# Side-chain changes in a minibinder for a tRNA ligase domain

The target is a bacterial His/Gly/Thr/Pro-type tRNA ligase C-terminal domain-containing protein.

Target sequence: LGVERLFLSIVTEAYDEEELVSTDKNGNEKKETRTVMHFHPALAPYKAAVLPLVKKLTPKAEEVYDMLSKKFMVDFDEAGTIGKRYRRQDEIGTPFCITYDFDTLEKDNCVTVRDRDTMQQERVAIDDLVAYLEAKIQF

Starting binder sequence: QRRLKILKKLYKFFKNNPRAARVASQNYLPLLPRYGKKGSSKSIFKFYKKYMKKTSPEIVIKLVEKEIKKLQ

In silico complex, binder last:
Amino acid sequence: LGVERLFLSIVTEAYDEEELVSTDKNGNEKKETRTVMHFHPALAPYKAAVLPLVKKLTPKAEEVYDMLSKKFMVDFDEAGTIGKRYRRQDEIGTPFCITYDFDTLEKDNCVTVRDRDTMQQERVAIDDLVAYLEAKIQF
Amino acid sequence: QRRLKILKKLYKFFKNNPRAARVASQNYLPLLPRYGKKGSSKSIFKFYKKYMKKTSPEIVIKLVEKEIKKLQ
């Protein structure tokens, strides 16, 4: 199996398009296409992305980014709504988005981790993030 | 067939989303013989940091296009 065929197999197996259905404020059905690269986390170009909820939190989110970047390829995205950032990361196959919010700063020192594949979210202590990611990127 | 259908969708996606294509080339470059023998997880991480500017959308787009042509 050549390098080109291996790479093409990885991206063709990962590529998916989903239809997401929601309701707008007028009660009308709204459909969106979600394009996602379902890379196994070990194969994802970025293992995680760090997202400050708002720009005021960027310096604190950057501390988390810097800490994780010592061990992992990590993206940083502060543009637009959190939902749009999730979609951008889905499109490049980032398995985990890590959101730094006001509860992180003021309350519990935990971030929200969103799983690309399930779209479920959980709170994870910043001190546990390295172990969390190491466990997820294992084969 | 099914593989060709997926490849055509990927081609359109990467053409319309060059950032996704550039990031996908991050998966391709470490597989090349020129780079691949450096080989530990620590070395691969240093590879990405050092060679990020070598990534480009065109690398991936051309690979997909080439495969489509082979299957048609």

Every structure described here, and every gain, loss or tie, is a computational estimate rather than a measurement.

1. What happens when the starting binder takes Leu10Ile, Tyr28Arg and Leu63Asn? The design is inferior by the score, so the start remains the parent, the sequence on which changes are made. In the binder's second helix, Tyr28 lies against the target's Val3, Glu4 and Phe7, whereas arginine only grazes the surface. In the fourth helix, Asn63 gives up leucine's packing on target Glu4 and Phe7, and the binder shifts position. Putting polar groups around an aromatic ring is a plausible cost, though the changes are not tested separately.

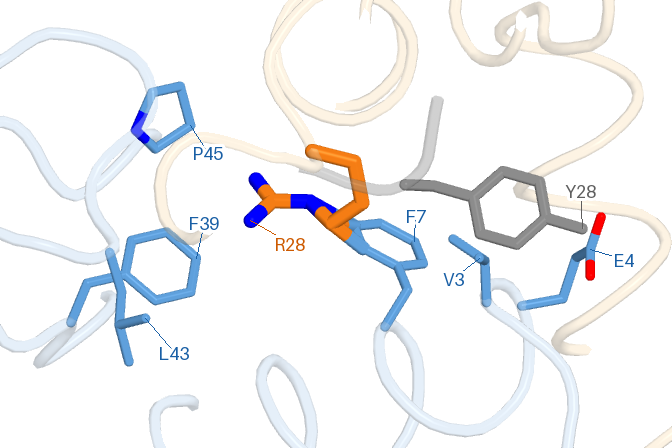
Binder Tyr28Arg near target Val3, Glu4 and Phe7, with the old side chain gray, the new one orange and target residues blue. Throughout, dashed lines are the polar contacts of just the one model drawn; only those that persist from model to model count as bonds in the text.

2. Does Gln26Ala alone make a difference? By the score it is level with the parent, and it is not kept. Alanine at this second-helix position still rests on target Pro45, which suggests that glutamine's amide adds little here.

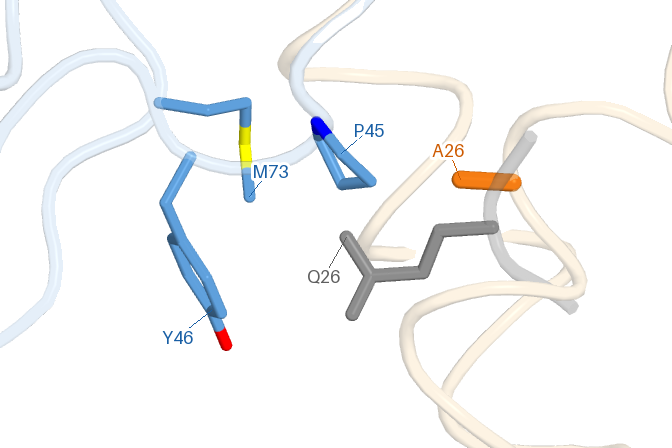
Binder Gln26Ala beside target Pro45, Tyr46 and Met73.

3. How do Leu10Ile, Pro30Gly and Leu63Ile fare together? This design is superior by the score and becomes the parent. In the first helix, binder Ile10 keeps leucine's contacts with target Val11, Thr12 and Tyr15. Binder Ile63 trades target Phe7 for Leu8, while position 30 has no lasting contact before or after. Elsewhere, the binder's Phe13 and Phe14 reach target Met37, and its Ala24 meets target Phe7. Removing a proline from the second helix may let the binder settle differently, but no single change can claim the credit.

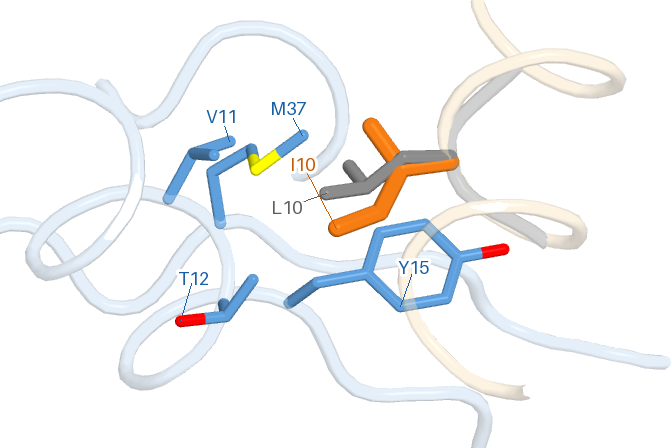
Binder Leu10Ile among target Val11, Thr12, Tyr15 and Met37.

4. What comes of Arg3Gln, Tyr28Ile and Ile63Tyr? The result is far inferior by the score and is discarded. Binder Ile28 still touches target Val3 and Phe7 but no longer Glu4, and binder Tyr63 loses target Leu8. Position 3 stays at the fringe, while the binder's Leu7 and Ile10 come away from target Thr12. A setback again accompanies the removal of Tyr28, hinting that its broad ring is useful, although position 63 also changes both times.

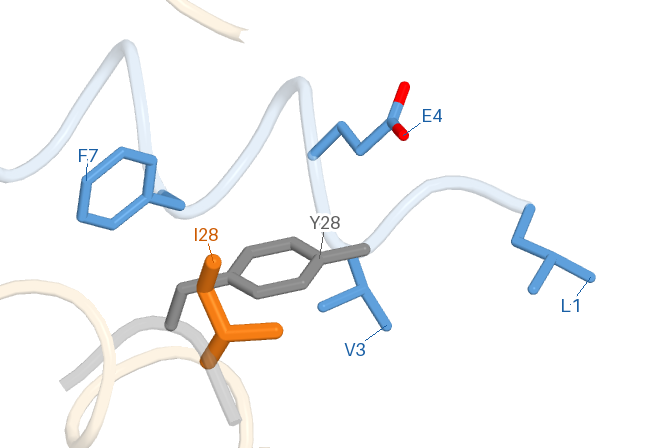
Binder Tyr28Ile facing target Leu1, Val3, Glu4 and Phe7.

5. Where do Ile10Phe, Ile63Val and Glu67Leu lead? They give a design far inferior by the score, and the parent stands. In the parent, binder Ile10 sits against target Val11, Thr12 and Tyr15, and binder Ile63 and Glu67 both touch target Leu8. The new binder cannot be placed reliably on the target, so there are no contacts to compare. Phenylalanine may be too bulky for position 10, but that is only a guess.

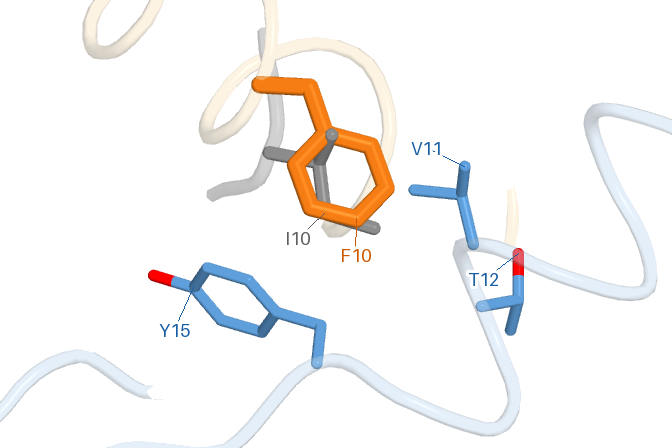
Binder Ile10Phe shown with target Val11, Thr12 and Tyr15.

6. What is the effect of Ala20Tyr, Gln26Trp and Phe45Asp? By the score the combination is inferior, and it is dropped. The new rings add packing, binder Tyr20 on target Glu91 and Ile92, and binder Trp26 on target Tyr46. In the third helix, Asp45 forms a salt bridge with target Lys47 but loses phenylalanine's contact with target Lys70 and Lys71. It also puts a charge against the target's nonpolar Phe72 and Met73. That mismatch, or the lost hydrogen bond from binder Asn17 to target Glu91, could outweigh the additions.

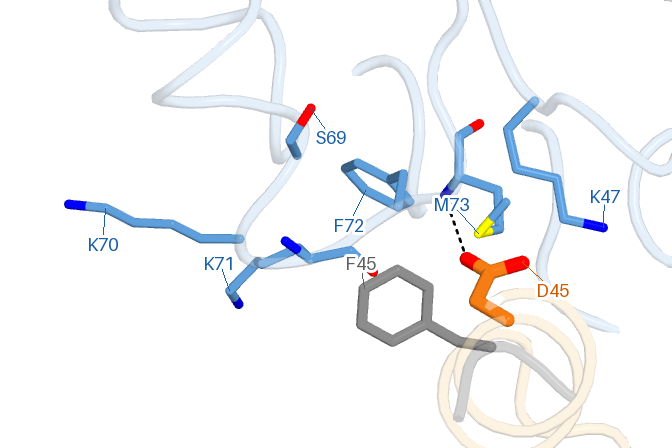
Binder Phe45Asp near target Lys47 and the stretch from Ser69 to Met73.

7. How does the binder respond to Ile10Val, Phe13Met and Tyr35Asp? The score is essentially unchanged, so the parent stays. Binder Val10 retains only target Tyr15, binder Met13 keeps phenylalanine's partners except target Glu91, and Asp35, in a binder loop, leaves target Gly2 and Val3. A restored salt bridge between binder Lys9 and target Glu17 may compensate, or the lost contacts may simply matter little.

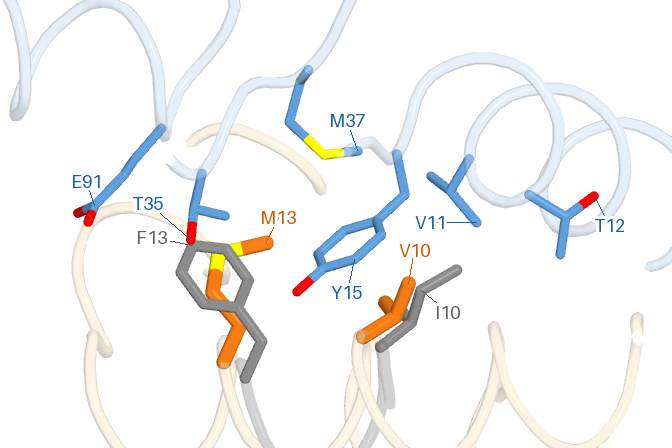
Binder Phe13Met and Ile10Val with target Val11, Tyr15, Thr35, Met37 and Glu91.

8. What about Lys9Gln, Phe13His and Val60Ile? This set proves inferior by the score and is left behind. Binder Gln9 still leans on target Tyr15, and binder Ile60 on target Phe7. The binder's His13 gains a hydrogen bond to the backbone of target Glu91, but both it and neighboring Phe14 lose target Met37. Since methionine at 13 keeps that contact in a design that holds level, the site may prefer a nonpolar side chain.

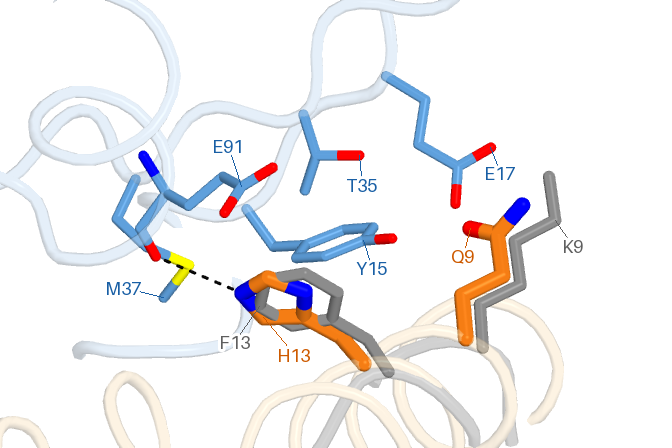
Binder Phe13His and Lys9Gln with target Tyr15, Glu17, Thr35, Met37 and Glu91.

9. What does Asn27Leu do by itself? It is superior by the score, and this design is the new parent. Asparagine, in the second helix, touches target Phe39 and Pro45 and makes a hydrogen bond to the backbone of target Leu43. Leucine gives up the bond, keeps the packing and also reaches the target's Ile10, while binder Ile63 picks up target Phe7. The two side chains are similar in size, so the likely lesson is that this greasy patch suits a hydrocarbon better than an amide, which must shed water to enter.

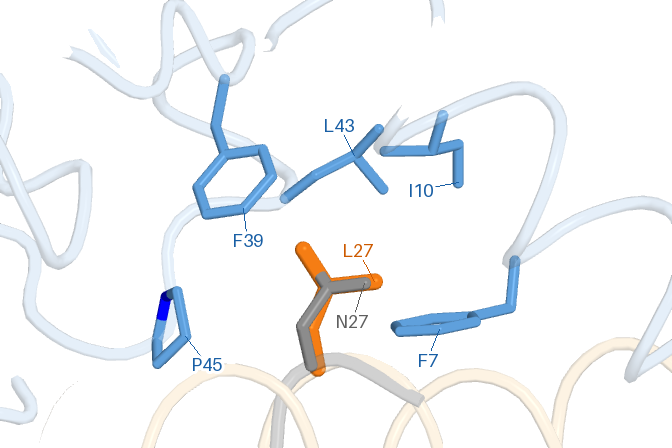
Binder Asn27Leu among target Phe7, Ile10, Phe39, Leu43 and Pro45.

10. Does Val60Ala move the score? The design comes out about equal to the parent and is not adopted. Alanine in the fourth helix still touches target Phe7, as valine does, so the extra methyl groups appear dispensable. New contacts elsewhere, including binder Met52 with target Tyr46, bring no net benefit.

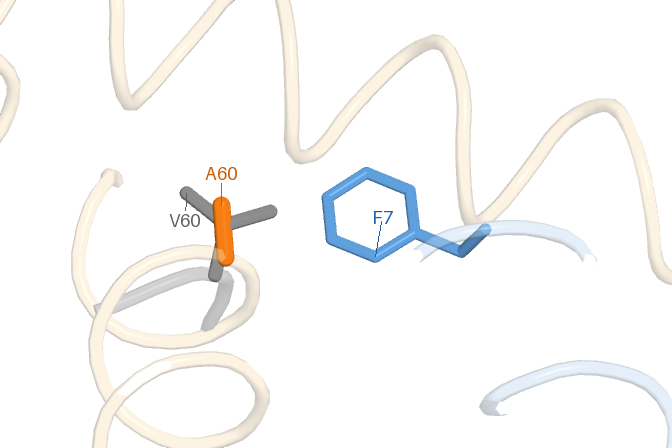
Binder Val60Ala next to target Phe7.

11. How does a design with Val23Tyr, Leu27Trp and Tyr48Phe compare? It is inferior to the parent by the score, and none of its changes is kept. Binder Tyr23 gains a hydrogen bond to target Asp75 but leaves Pro45, and binder Trp27 adds target Phe7 to leucine's partners. In the third helix, Phe48 loses tyrosine's packing on target Pro45 and Met73. Binder Arg19 also ends up near the like charge of target Arg88. The larger rings may crowd the second helix, though the missing hydroxyl at 48 could matter too.

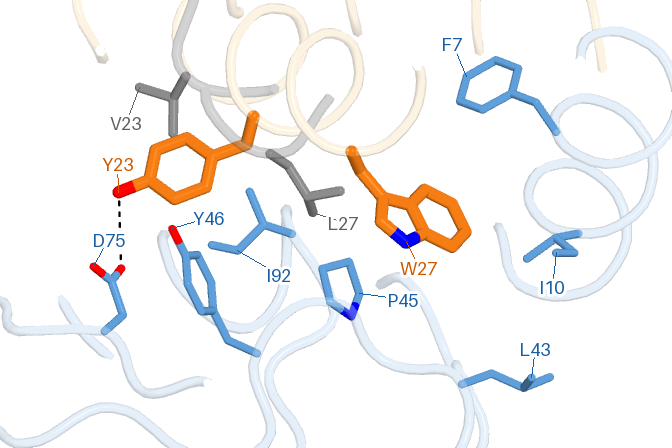
Binder Leu27Trp and Val23Tyr near target Phe7, Pro45, Tyr46 and Asp75, with the old binder laid onto the new pose.

12. What follows from Gln26Ala, Glu67Lys and Lys70Ala? The score rates this design superior, and all three changes pass into the parent. Binder Ala26 lets go of target Pro45, binder Lys67 touches target Leu8 as glutamate did, and binder position 70 makes no stable contact in either form. Elsewhere the binder's Ile6, Arg19 and Met52 gain packing, while its Leu27 loses target Ile10. Lysine at 67 might suit a target helix that carries the acidic Glu4, but no new salt bridge appears, and the contacts do not clearly explain the gain.

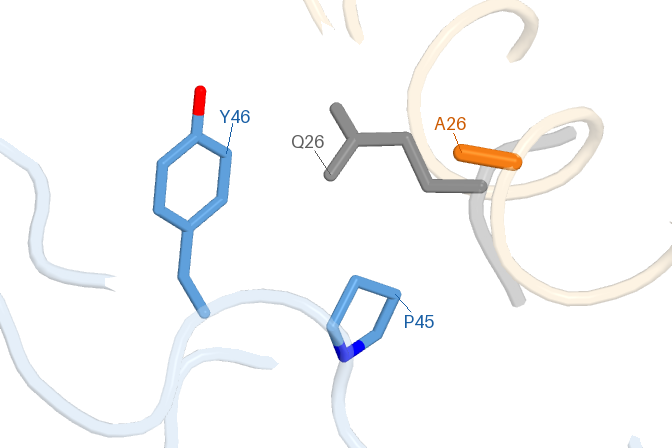
Binder Gln26Ala beside target Pro45 and Tyr46.

13. Does it matter if the binder carries Lys66Arg? By the score the two designs are comparable, and the parent is retained. Either side chain forms a salt bridge from the fourth helix to target Glu4, so the positive charge seems to count for more than the group that carries it.

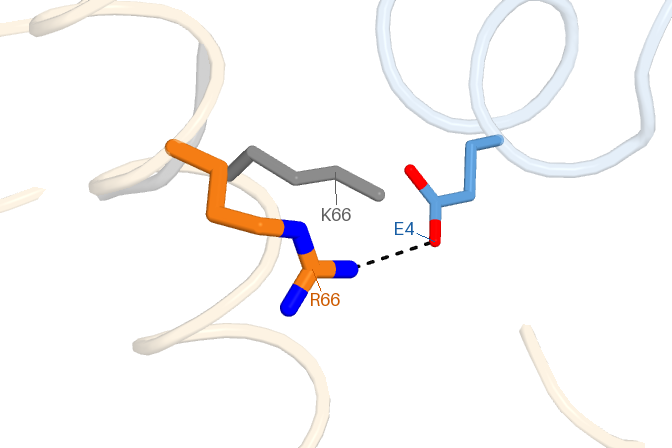
Binder Lys66Arg opposite target Glu4.

14. How does Ile6Lys play out? It roughly ties with the parent by the score and is set aside. Lysine in the first helix keeps isoleucine's packing on target Thr12 and Tyr15 and adds hydrogen bonding to the target backbone there. Meanwhile the binder's Leu7 and Ile10 lose target Thr12, which may cancel any benefit.

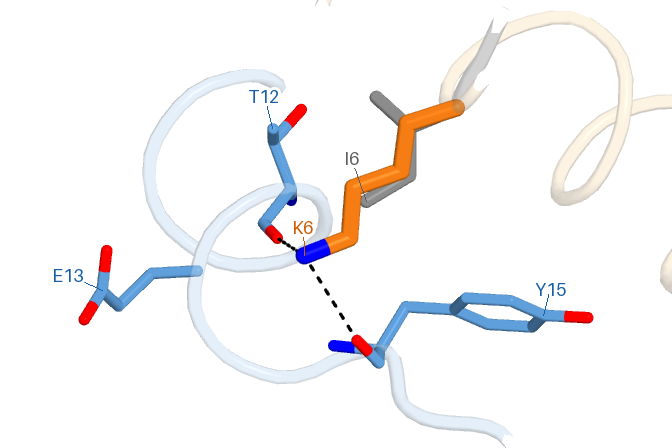
Binder Ile6Lys alongside target Thr12, Glu13 and Tyr15.

15. What do Arg34Lys, Lys62Asp and Lys66Arg amount to? They leave the score about where it was, and the parent continues. Binder positions 34, in a loop, and 62, in the fourth helix, have no persistent target partner before or after, and binder Arg66 preserves the salt bridge to target Glu4. Even a charge reversal appears tolerable at a position that does not engage the target.

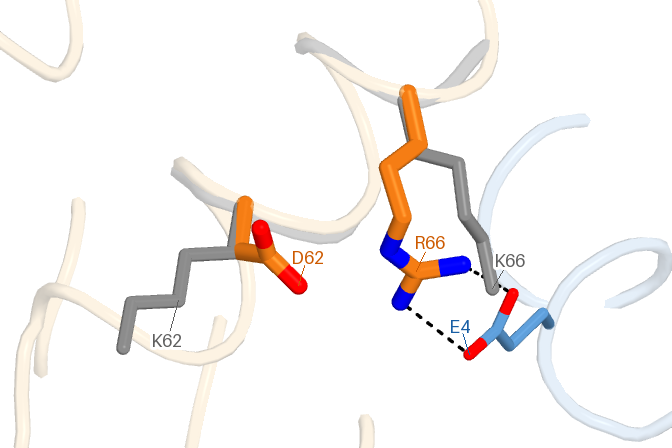
Binder Lys66Arg and Lys62Asp shown with target Glu4.

16. What is the result of Ala24Tyr? The change is inferior by the score, so alanine stays. In the second helix, alanine touches only target Phe7. Tyrosine also reaches target Val11, Met37, Phe39 and Ile92 and makes a hydrogen bond to the backbone of target Glu91. However, binder Phe13 loses target Tyr15 and Met37, and binder Phe14 loses that methionine too. The ring seems to make its contacts at the expense of the first helix, a reason to judge a side chain by what happens to its neighbors as well.

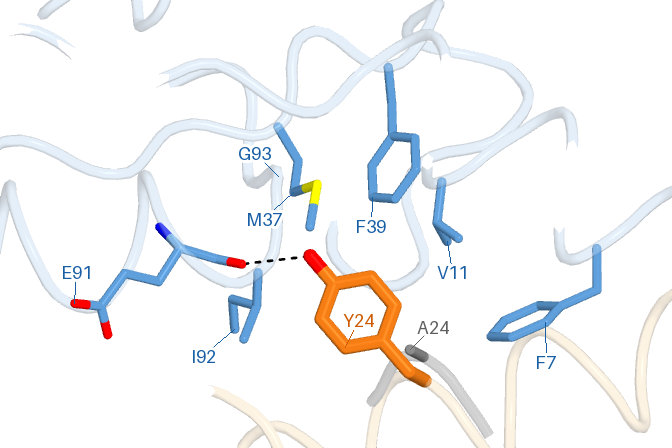
Binder Ala24Tyr amid target Phe7, Val11, Met37, Phe39, Glu91 and Ile92.

17. Does Arg3Tyr alter the picture? The design is on a par with the parent by the score and is not carried forward. Arginine near the start of the first helix has no settled contact, whereas tyrosine lies against target Thr12. Binder Ile6 slips off target Tyr15, so this may be an even trade.

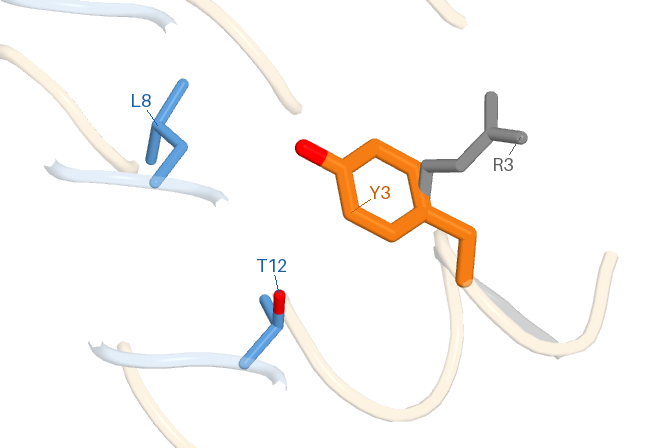
Binder Arg3Tyr near target Leu8 and Thr12.

18. How does Val60Ala behave in the current parent? It is again neutral by the score, and valine remains. Alanine keeps the contact with target Phe7. The binder's Leu27 and Ile63 regain target Ile10 and Phe7 respectively, while its Phe13 and Phe14 lose target Met37. Losing that methionine contact evidently does not always mean a poorer design.

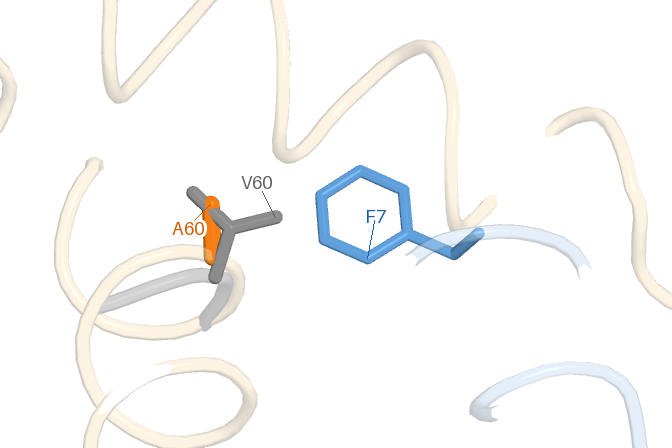
Binder Val60Ala against target Phe7.

The best design overall is design 12, which is far superior to the start by the score and has a confidently predicted interface. It carries Leu10Ile, Gln26Ala, Asn27Leu, Pro30Gly, Leu63Ile, Glu67Lys and Lys70Ala.

Final binder sequence: QRRLKILKKIYKFFKNNPRAARVASALYLGLLPRYGKKGSSKSIFKFYKKYMKKTSPEIVIKIVEKKIKALQ

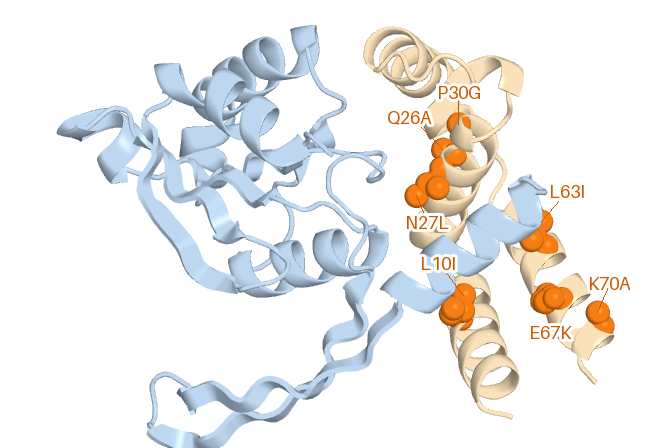
The final complex, with the target pale blue, the binder pale orange and side chains that differ from the start as orange spheres.

The predictions favor a largely nonpolar binder face with side chains sized to fit. The clearest preferences, each shown by a single change, are leucine over asparagine at binder position 27, against target Phe39 and Pro45, and alanine over tyrosine at 24, beside target Phe7. The binder's Tyr28, Leu31 and a small residue at 60, valine or alanine, also surround that ring.

Grouped changes suggest, less firmly, an aliphatic residue at binder position 10 and a nonpolar one at 13, both by target Tyr15. They also support keeping binder Tyr28, along with Val23 and Tyr48 by target Pro45, and binder Phe45 over target Phe72 and Met73. Among the modelled polar contacts, binder Asn17 pairs with target Glu91, binder Arg19 with target Asp75, and either lysine or arginine at 66 with target Glu4.

The predictions argue against a bulky ring at binder position 24 and, more tentatively, against large aromatics at 10, 23 and 27, histidine at 13, or a charge at 28 and 45. They give no reason to chase an extra hydrogen bond or salt bridge at the cost of existing packing.